Fitting a helical minibinder to a deoR-type HTH protein

This site poses a mixed chemical problem: aromatic and aliphatic side chains lie among glutamates and lysines, so a binder has to cover oily surface while accommodating the charges around it. The target is an HTH deoR-type domain-containing protein from Treponema, and the sequence may represent just one of its domains.

Target sequence: MKKLNAQERVFEIIELLYAHQVSGLNNKELATLLKTTEANVCRDMAVFERYGYVARNSQYRWRLSPKFGGIAGHIMRAFQQAKLEIAREEAEYASAMQ

The starting binder, with 83 residues in three helices: SSIEEAIEEALELFEEGLEGQSPEFLRFLIEIFELYLARARRELAEAPEGMEEAREILRMMIKATKRIIEIVREALRRAEAAQ

The two are predicted to dock like this:
């Protein structure tokens, strides 16, 4: 069974919602970005909502809840900064290899 | 480095934020960060040997994620003891 794919989706949802923390994302947008079905997204988000990790905004778009965002948001920010630096070095190496 | 400073500041704020959180919330945090740790280890294993800065950053992220999991596990033990 592909438990790794389901586990990867959990992680990807958190990162996507952090990256879109102002506007949020609806189920269709999440399904597109995760390359999965809206049915899978619906089940995933129901679990996250039940445990208080996500909430809908006034436009019915998902966002990380203030509770989760307040606790983990600084971690996600630091890791995103680190990933940008990795991407910069990757681009430099790709250029040098041409 | 600014990345190292950002990580250390984030760990301090994270640890402060865990006070009073439910065991269910803390267990799910552990699950989430264990997934992140596994991904970071895979990324390090796949990183080209010549990309030493990226490899060092990945090692910092792995170390930080391990510390996060330890912090949450300690918070979980305290929360369960209070029930």
């Amino acid at each position: 069974m592909k438990k790794l794919n389901a586990q990867e989706r959990v992680f990807e949802i958190i990162e996507l919602l952090y990256a879109h923390q102002v506007s949020g994302l609806n189920n269709k947008e999440l399904a597109t970005l995760l390359k999965t079905t809206e049915a899978n997204v619906c089940r995933d988000m129901a679990v996250f909502e039940r445990y208080g990790y996500v909430a809908r905004n006034s436009q019915y778009r998902w966002r990380l809840s203030p509770k989760f965002g307040g606790i983990a948001g600084h971690i996600m920010r630091a890791f995103q900064q680190a990933k940008l630096e990795i991407a910069r070095e990757e681009a430099e190496y790709a250029s040098a290899m041409q | 480095s600014s990345i190292e400073e950002a990580i250390e500041e984030a760990l301090e704020l994270f640890e402060e934020g865990l006070e009073g959180q439910s065991p269910e919330f803390l267990r799910f945090l552990i699950e989430i960060f264990e997934l992140y740790l596994a991904r970071a280890r895979r990324e390090l294993a796949e990183a080209p040997e010549g990309m030493e800065e990226a490899r060092e950053i990945l090692r910092m992220m792995i170390k930080a994620t391990k510390r996060i999991i330890e912090i949450v596990r300690e918070a979980l033990r305290r929360a369960e003891a209070a029930q």

All structures and outcomes here are computed by a prediction model, and real binding may differ. Each round makes swaps in the binder and compares the result with the template, the best design up to that point.

Round 1 changes Leu35 to Gly, Glu52 to Arg, Glu53 to Arg and Ala54 to Ser. Predicted affinity is higher, and this becomes the template. In the binder's third helix, Glu53 had sat close to the like charges of target Glu85 and Glu89. Now both arginines hydrogen-bond to that Glu89 through backbone atoms, and Ser54 adds a bond to it. Gly35 gives up packing on target Gln7 and Val10. Relief of repulsion is a plausible benefit, though no swap is tested alone.

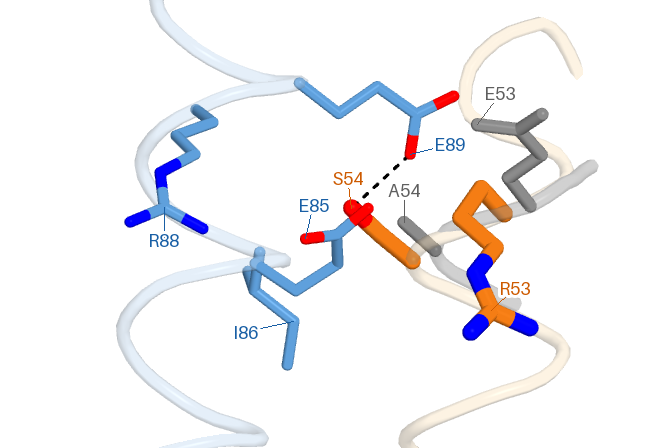
Glu53 to Arg and Ala54 to Ser near target Glu85, Ile86, Arg88 and Glu89, with old side chains gray, new ones orange and target residues blue. These views use one predicted model apiece and draw its polar contacts as dashes; the text goes by what most predictions agree on, which may be fewer bonds.

Round 2 tries Phe14 to Leu and Ile57 to Phe. Predicted binding is far weaker, with no reliable placement of the binder. In the template, first-helix Phe14 covers target Ile71 and Ile75, while Ile57 rests on target Ala82, Glu85 and Ile86. A ring may be too bulky for the latter spot.

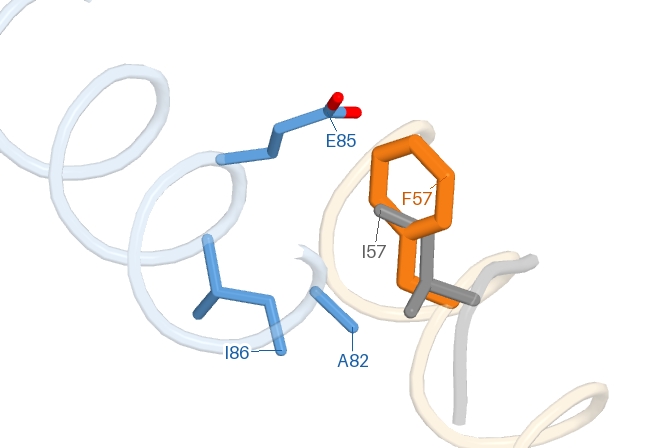
Ile57 to Phe beside target Ala82, Glu85 and Ile86.

In round 3, Leu13 to Ile and Met51 to Asn leave predicted binding essentially unchanged, and the template stays. Ile13 meets target His74 as leucine did. In the loop before the third helix, Asn51 only grazes target Glu89, Glu90 and Tyr93, where methionine packed, and the backbone bonds of binder Arg52 and Arg53 disappear. These contacts seem to have some slack.

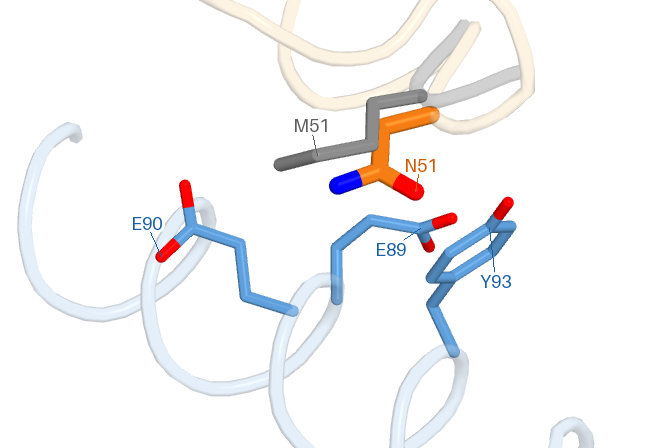
Met51 to Asn beside target Glu89, Glu90 and Tyr93.

Round 4 combines Leu18 to His, Arg42 to Ser, Ser54 to Asp and Ile57 to Leu. Predicted affinity is much lower, and the binder's position becomes uncertain. Serine cannot replace Arg42's salt bridge to target Glu8, and Asp54 would put an acid against target Glu89. Leu57 also reshapes a packed side chain, whereas Leu18 had little contact to lose.

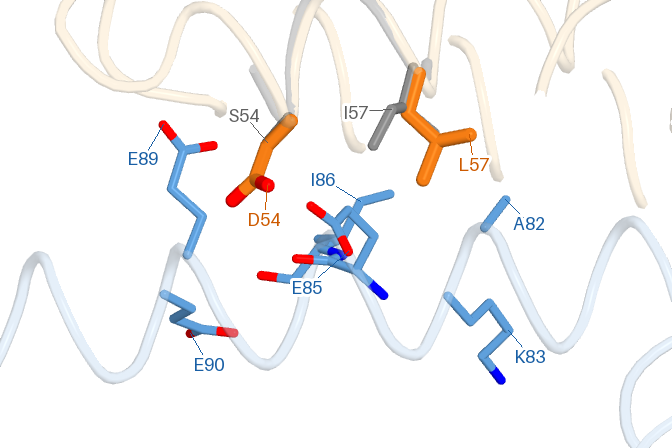
Ile57 to Leu and Ser54 to Asp, overlaid on the template's pose near target Ala82, Glu85, Ile86 and Glu89.

Round 5 brings Leu18 to Phe, Glu34 to Lys, Arg42 to Gln and Leu58 to Met. The set is predicted to diminish binding sharply. Phe18 gains packing on target Ile71, Met58 keeps it on target Ile86, and Lys34 makes no stable contact. Neutral Gln42, however, loses the bridge to target Glu8, and binder Phe25 loses contacts with target Tyr53 and Lys67. Those losses may outweigh the added packing.

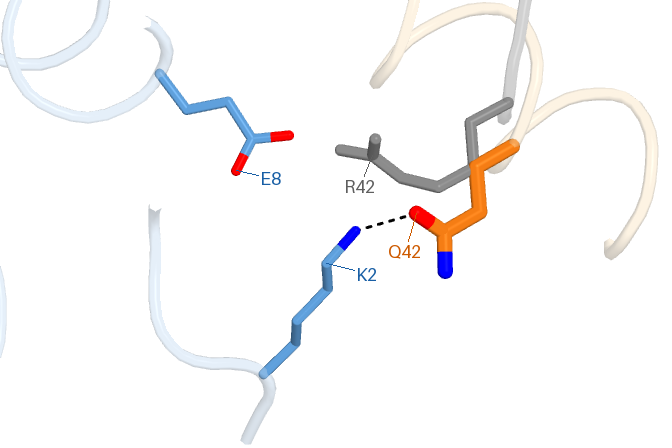
Arg42 to Gln near target Lys2 and Glu8.

With Glu24 to Val and Phe25 to Ile in round 6, predicted binding is reduced. Both sit early in the second helix. Val24 still lies on target Tyr51, but Ile25 reaches only target Tyr53, dropping the backbone bond to it and the packing on target Lys67 and Ile71. A branched chain probably cannot span this patch as a ring does.

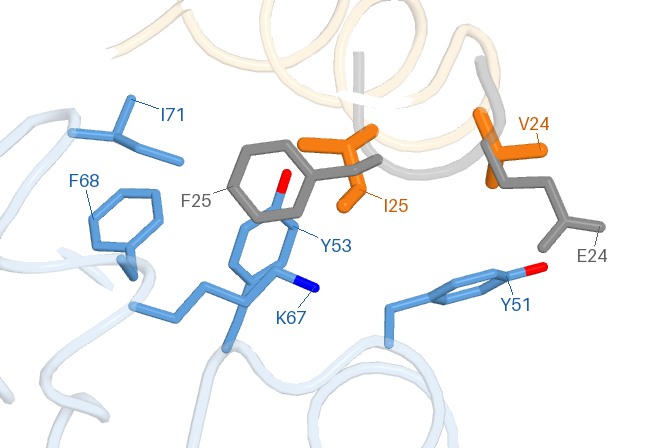
Phe25 to Ile and Glu24 to Val among target Tyr51, Tyr53, Lys67, Phe68 and Ile71.

Round 7 swaps Phe33 to Asp, Arg52 to His, Ile57 to Val and Met61 to Val. Predicted binding is much weaker, and no dependable complex emerges. Asp33 would put a charge where phenylalanine met target Ile75 and Met76. The valines shorten side chains that covered target Phe79, Ala82 and Ile86, and His52 removes a positive charge near target Glu89. Any of these could contribute.

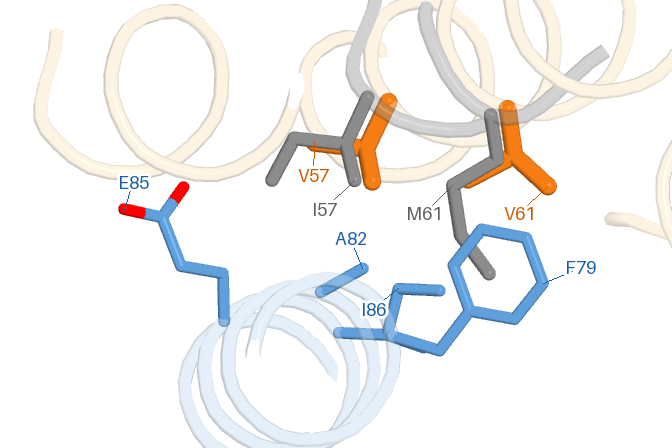
Ile57 to Val and Met61 to Val facing target Phe79, Ala82, Glu85 and Ile86.

Round 8 changes Phe28 to Ile and Leu29 to Val, and predicted affinity is lower. Phe28 had reached from the second helix to target Val47, Phe48, Tyr51 and Tyr53; isoleucine retains only the tyrosines. Val29 keeps leucine's packing and backbone bond with target Tyr53, so the missing ring is the likelier cause.

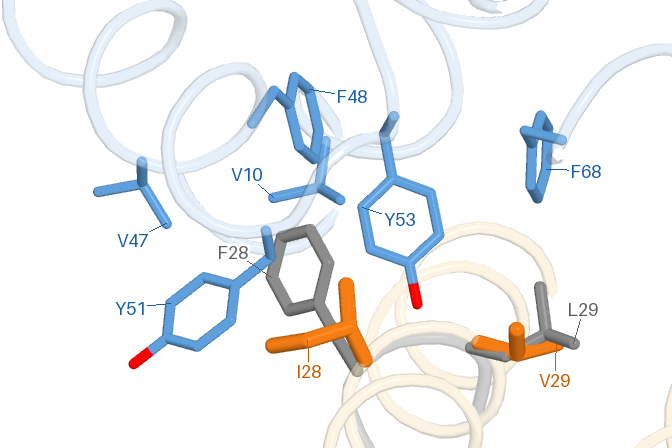
Phe28 to Ile and Leu29 to Val near target Val47, Phe48, Tyr51 and Tyr53.

Round 9 tests Leu18 to Phe, Phe28 to Ala, Tyr36 to Arg and Gly50 to Ser. Predicted binding is greatly reduced, with no trustworthy pose. Alanine would vacate the aromatic cluster around binder Phe28, and Arg36 brings a charge to where tyrosine lay on target Phe11, Met76 and Phe79. The other two positions had hardly touched the target.

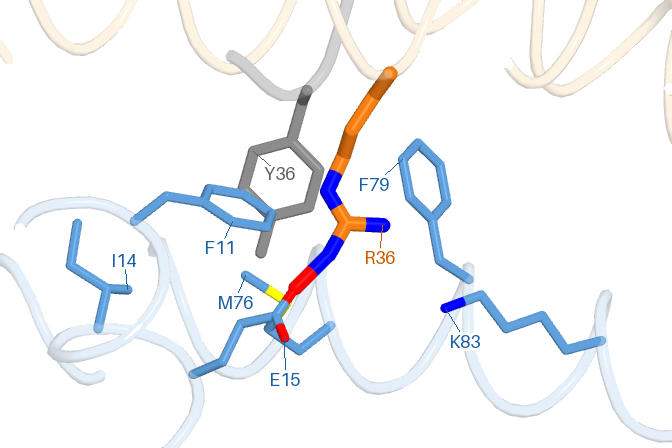
Tyr36 to Arg near target Phe11, Glu15, Met76 and Phe79.

In round 10, Phe14 to Tyr and Phe25 to Trp are predicted to diminish binding severely, leaving the binder without a settled position. Both original rings touch target Ile71. A hydroxyl against that oily surface, or a larger ring between target Tyr53 and Lys67, might spoil the fit.

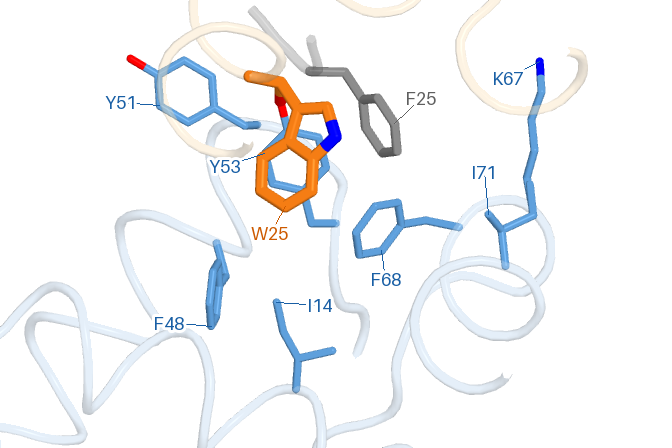
Phe25 to Trp near target Tyr53, Lys67, Phe68 and Ile71.

Round 11 pairs Phe33 to Ile with Tyr36 to Arg. Predicted binding is weaker. In the middle of the second helix, Ile33 loses touch with target Ile75 and Met76, while Arg36 keeps target Phe11 and Phe79 but leaves Glu15 and Met76. Shrinking both rings' coverage at once may leave too much nonpolar surface open.

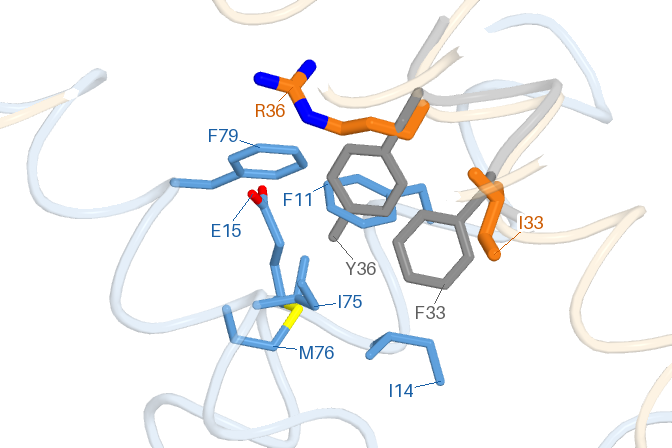
Tyr36 to Arg and Phe33 to Ile near target Phe11, Glu15, Ile75, Met76 and Phe79.

Round 12 introduces Phe28 to Trp, Tyr36 to Ile, Arg52 to Lys and Ile68 to Trp. Predicted affinity is far lower. Trp28 trades target Val47 and Tyr51 for Val10 and Phe68, and the backbone bonds from binder Phe25 and Leu29 to target Tyr53 vanish. Ile36 covers less, Lys52 keeps its bond and Trp68 adds target Phe79. The bigger rings may be pushing the second helix out of place.

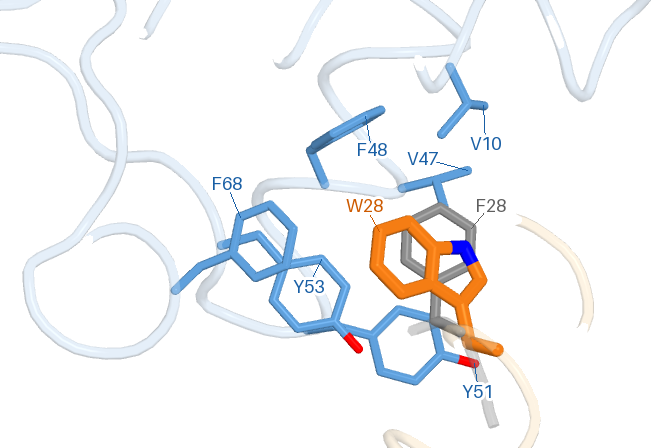
Phe28 to Trp among target Val10, Val47, Phe48, Tyr51, Tyr53 and Phe68.

Round 13 makes Glu24 to Arg and Leu29 to Lys. Predicted binding is drastically reduced, and the model cannot place the binder with confidence. The original residues pack on target Tyr51 and Tyr53, respectively. Lys29 could be forcing a charge into an aromatic patch, and both new side chains might be repelled by target Arg50 or Lys67.

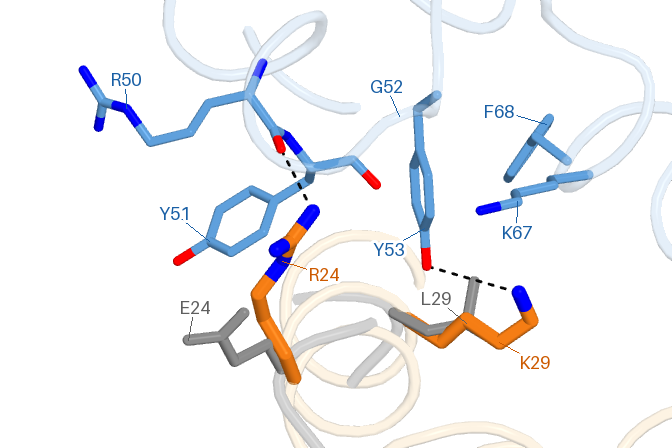
Leu29 to Lys and Glu24 to Arg near target Arg50, Tyr51, Tyr53 and Lys67.

Round 14 changes Ile32 to Val and Tyr36 to Ala. The pair is predicted to boost binding and is carried forward. Val32 keeps target Val10, Phe11 and Tyr53 but releases Ile14, and Ala36 touches only Phe11. Binder Phe33 now reaches that Phe11 too, and binder Arg39 packs on target Glu8. Smaller side chains may let the helix seat better, which the long Arg36 or branched Ile36 would not have allowed. Tyrosine's broad contact is evidently dispensable here.

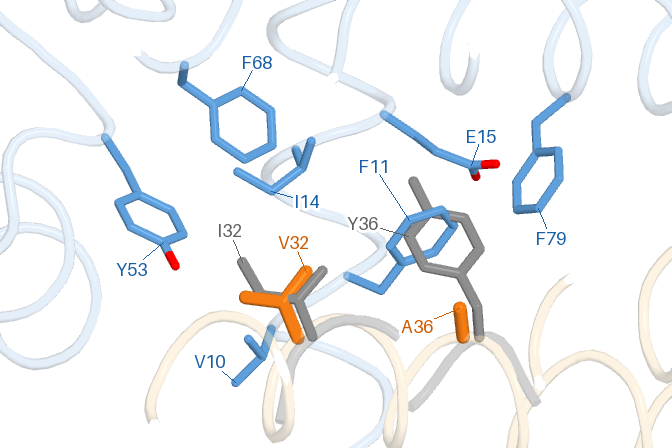
Ile32 to Val and Tyr36 to Ala near target Val10, Phe11, Ile14, Glu15 and Phe79.

Round 15 tries Phe14 to Leu and Phe25 to Tyr. Predicted binding is about the same, so neither is kept. Leu14 holds target Ile75 but loses Ile71 and Ala72, while Tyr25 preserves phenylalanine's contacts and adds target Tyr51. The effects could cancel, or both be small. Tolerance of Leu14 here casts more suspicion on Phe57 in round 2.

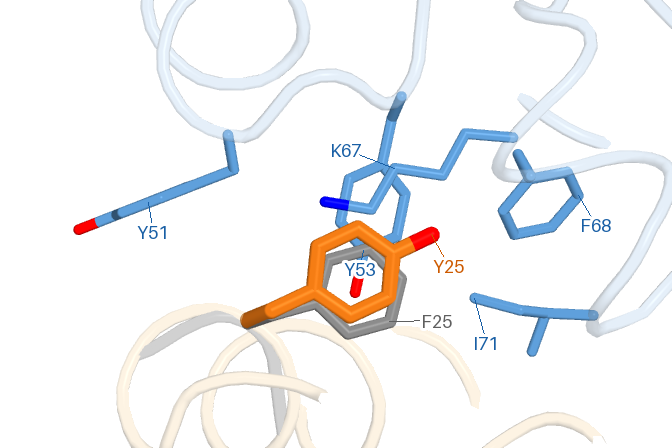
Phe25 to Tyr among target Tyr51, Tyr53, Lys67, Phe68 and Ile71.

Round 16 combines Leu18 to Arg, Glu31 to Gln, Arg42 to Ser and Pro48 to Gln. Predicted affinity is markedly lower. Gln31 and Gln48 keep their predecessors' contacts, but Ser42 forfeits the bridge to target Glu8. Arg18 finds no lasting partner, and nearby binder Gln21 lets go of target Lys67 and Ile71. Every Arg42 swap has come with a Leu18 swap, so their effects cannot be separated.

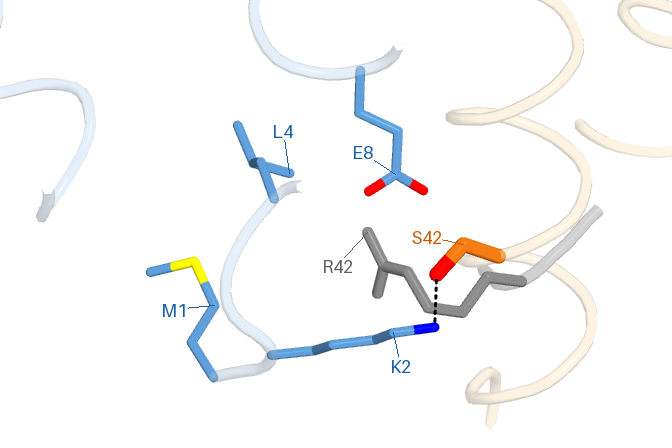
Arg42 to Ser near target Met1, Lys2, Leu4 and Glu8.

Round 17 applies Ala10 to Phe, Glu24 to Gln, Leu26 to Ala and Phe28 to His. Predicted binding is far weaker, with no credible arrangement of the two chains. Phe10 may crowd target His74 and Ile75, where alanine fitted, and polar His28 may suit target Val47 and Phe48 poorly. Gln24 alters a contact with target Tyr51, while Leu26 had no steady target partner.

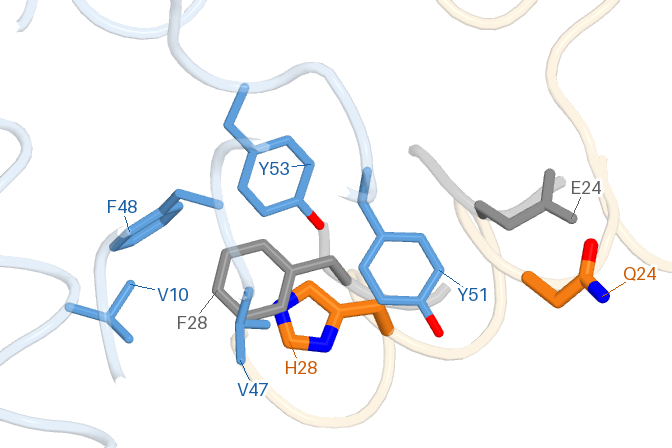
Phe28 to His and Glu24 to Gln near target Val47, Phe48, Tyr51 and Tyr53.

Round 18 pairs Phe25 to Tyr with Arg39 to Lys. Predicted binding is improved, and the variant becomes the template. Tyr25 again extends to target Tyr51, now with binder Phe14 in place. Lys39 keeps arginine's salt bridges to target Glu12 and Glu15, stops packing on target Phe11 and remains near the like charge of target Lys83. The wider aromatic contact may help, but the gain belongs to the pair.

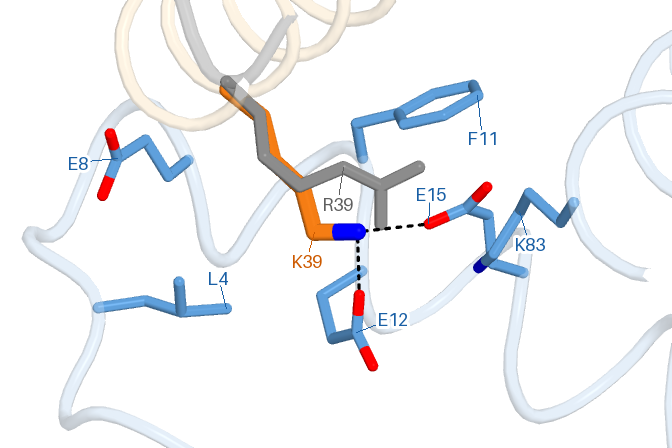
Arg39 to Lys near target Glu8, Phe11, Glu12, Glu15 and Lys83.

That template is the best design overall. It carries the swaps of rounds 1, 14 and 18, has a confidently modelled interface, and is predicted to bind far more strongly than the starting design.

Final sequence: SSIEEAIEEALELFEEGLEGQSPEYLRFLIEVFEGALAKARRELAEAPEGMRRSREILRMMIKATKRIIEIVREALRRAEAAQ

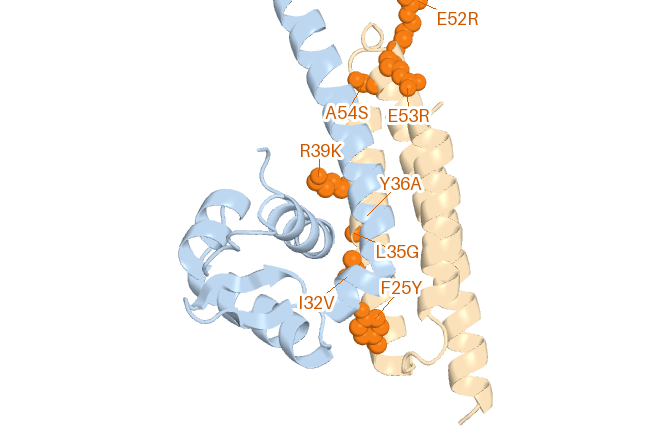
The final complex, with the target pale blue, the binder pale orange and side chains that differ from the start as orange spheres.

For this target, the predictions favor a nonpolar center with charged edges, though grouped swaps leave individual preferences tentative. On the binder's second helix, Tyr or Phe at 25, Phe at 28 and Leu at 29 cover the patch around target Phe48, Tyr51 and Tyr53. Small residues at 32 and 36 suit the surface by target Val10 and Phe11, alongside binder Phe33. Binder Ala10 and Phe14 cover target Ile75, while binder Ile57, Leu58 and Met61 follow the target helix from Phe79 to Ile86.

At the edges, the predictions favor positive side chains at binder 39 and 42 for target Glu8, Glu12 and Glu15, and binder Arg52, Arg53 and Ser54 by target Glu85 and Glu89. They argue against acids facing those glutamates, charges at binder 29 or 33, tryptophan or aliphatic replacements at 25 or 28, and reshaping Ile57. Binder Leu18 also looks safest left alone, although its slight target contact does not explain why.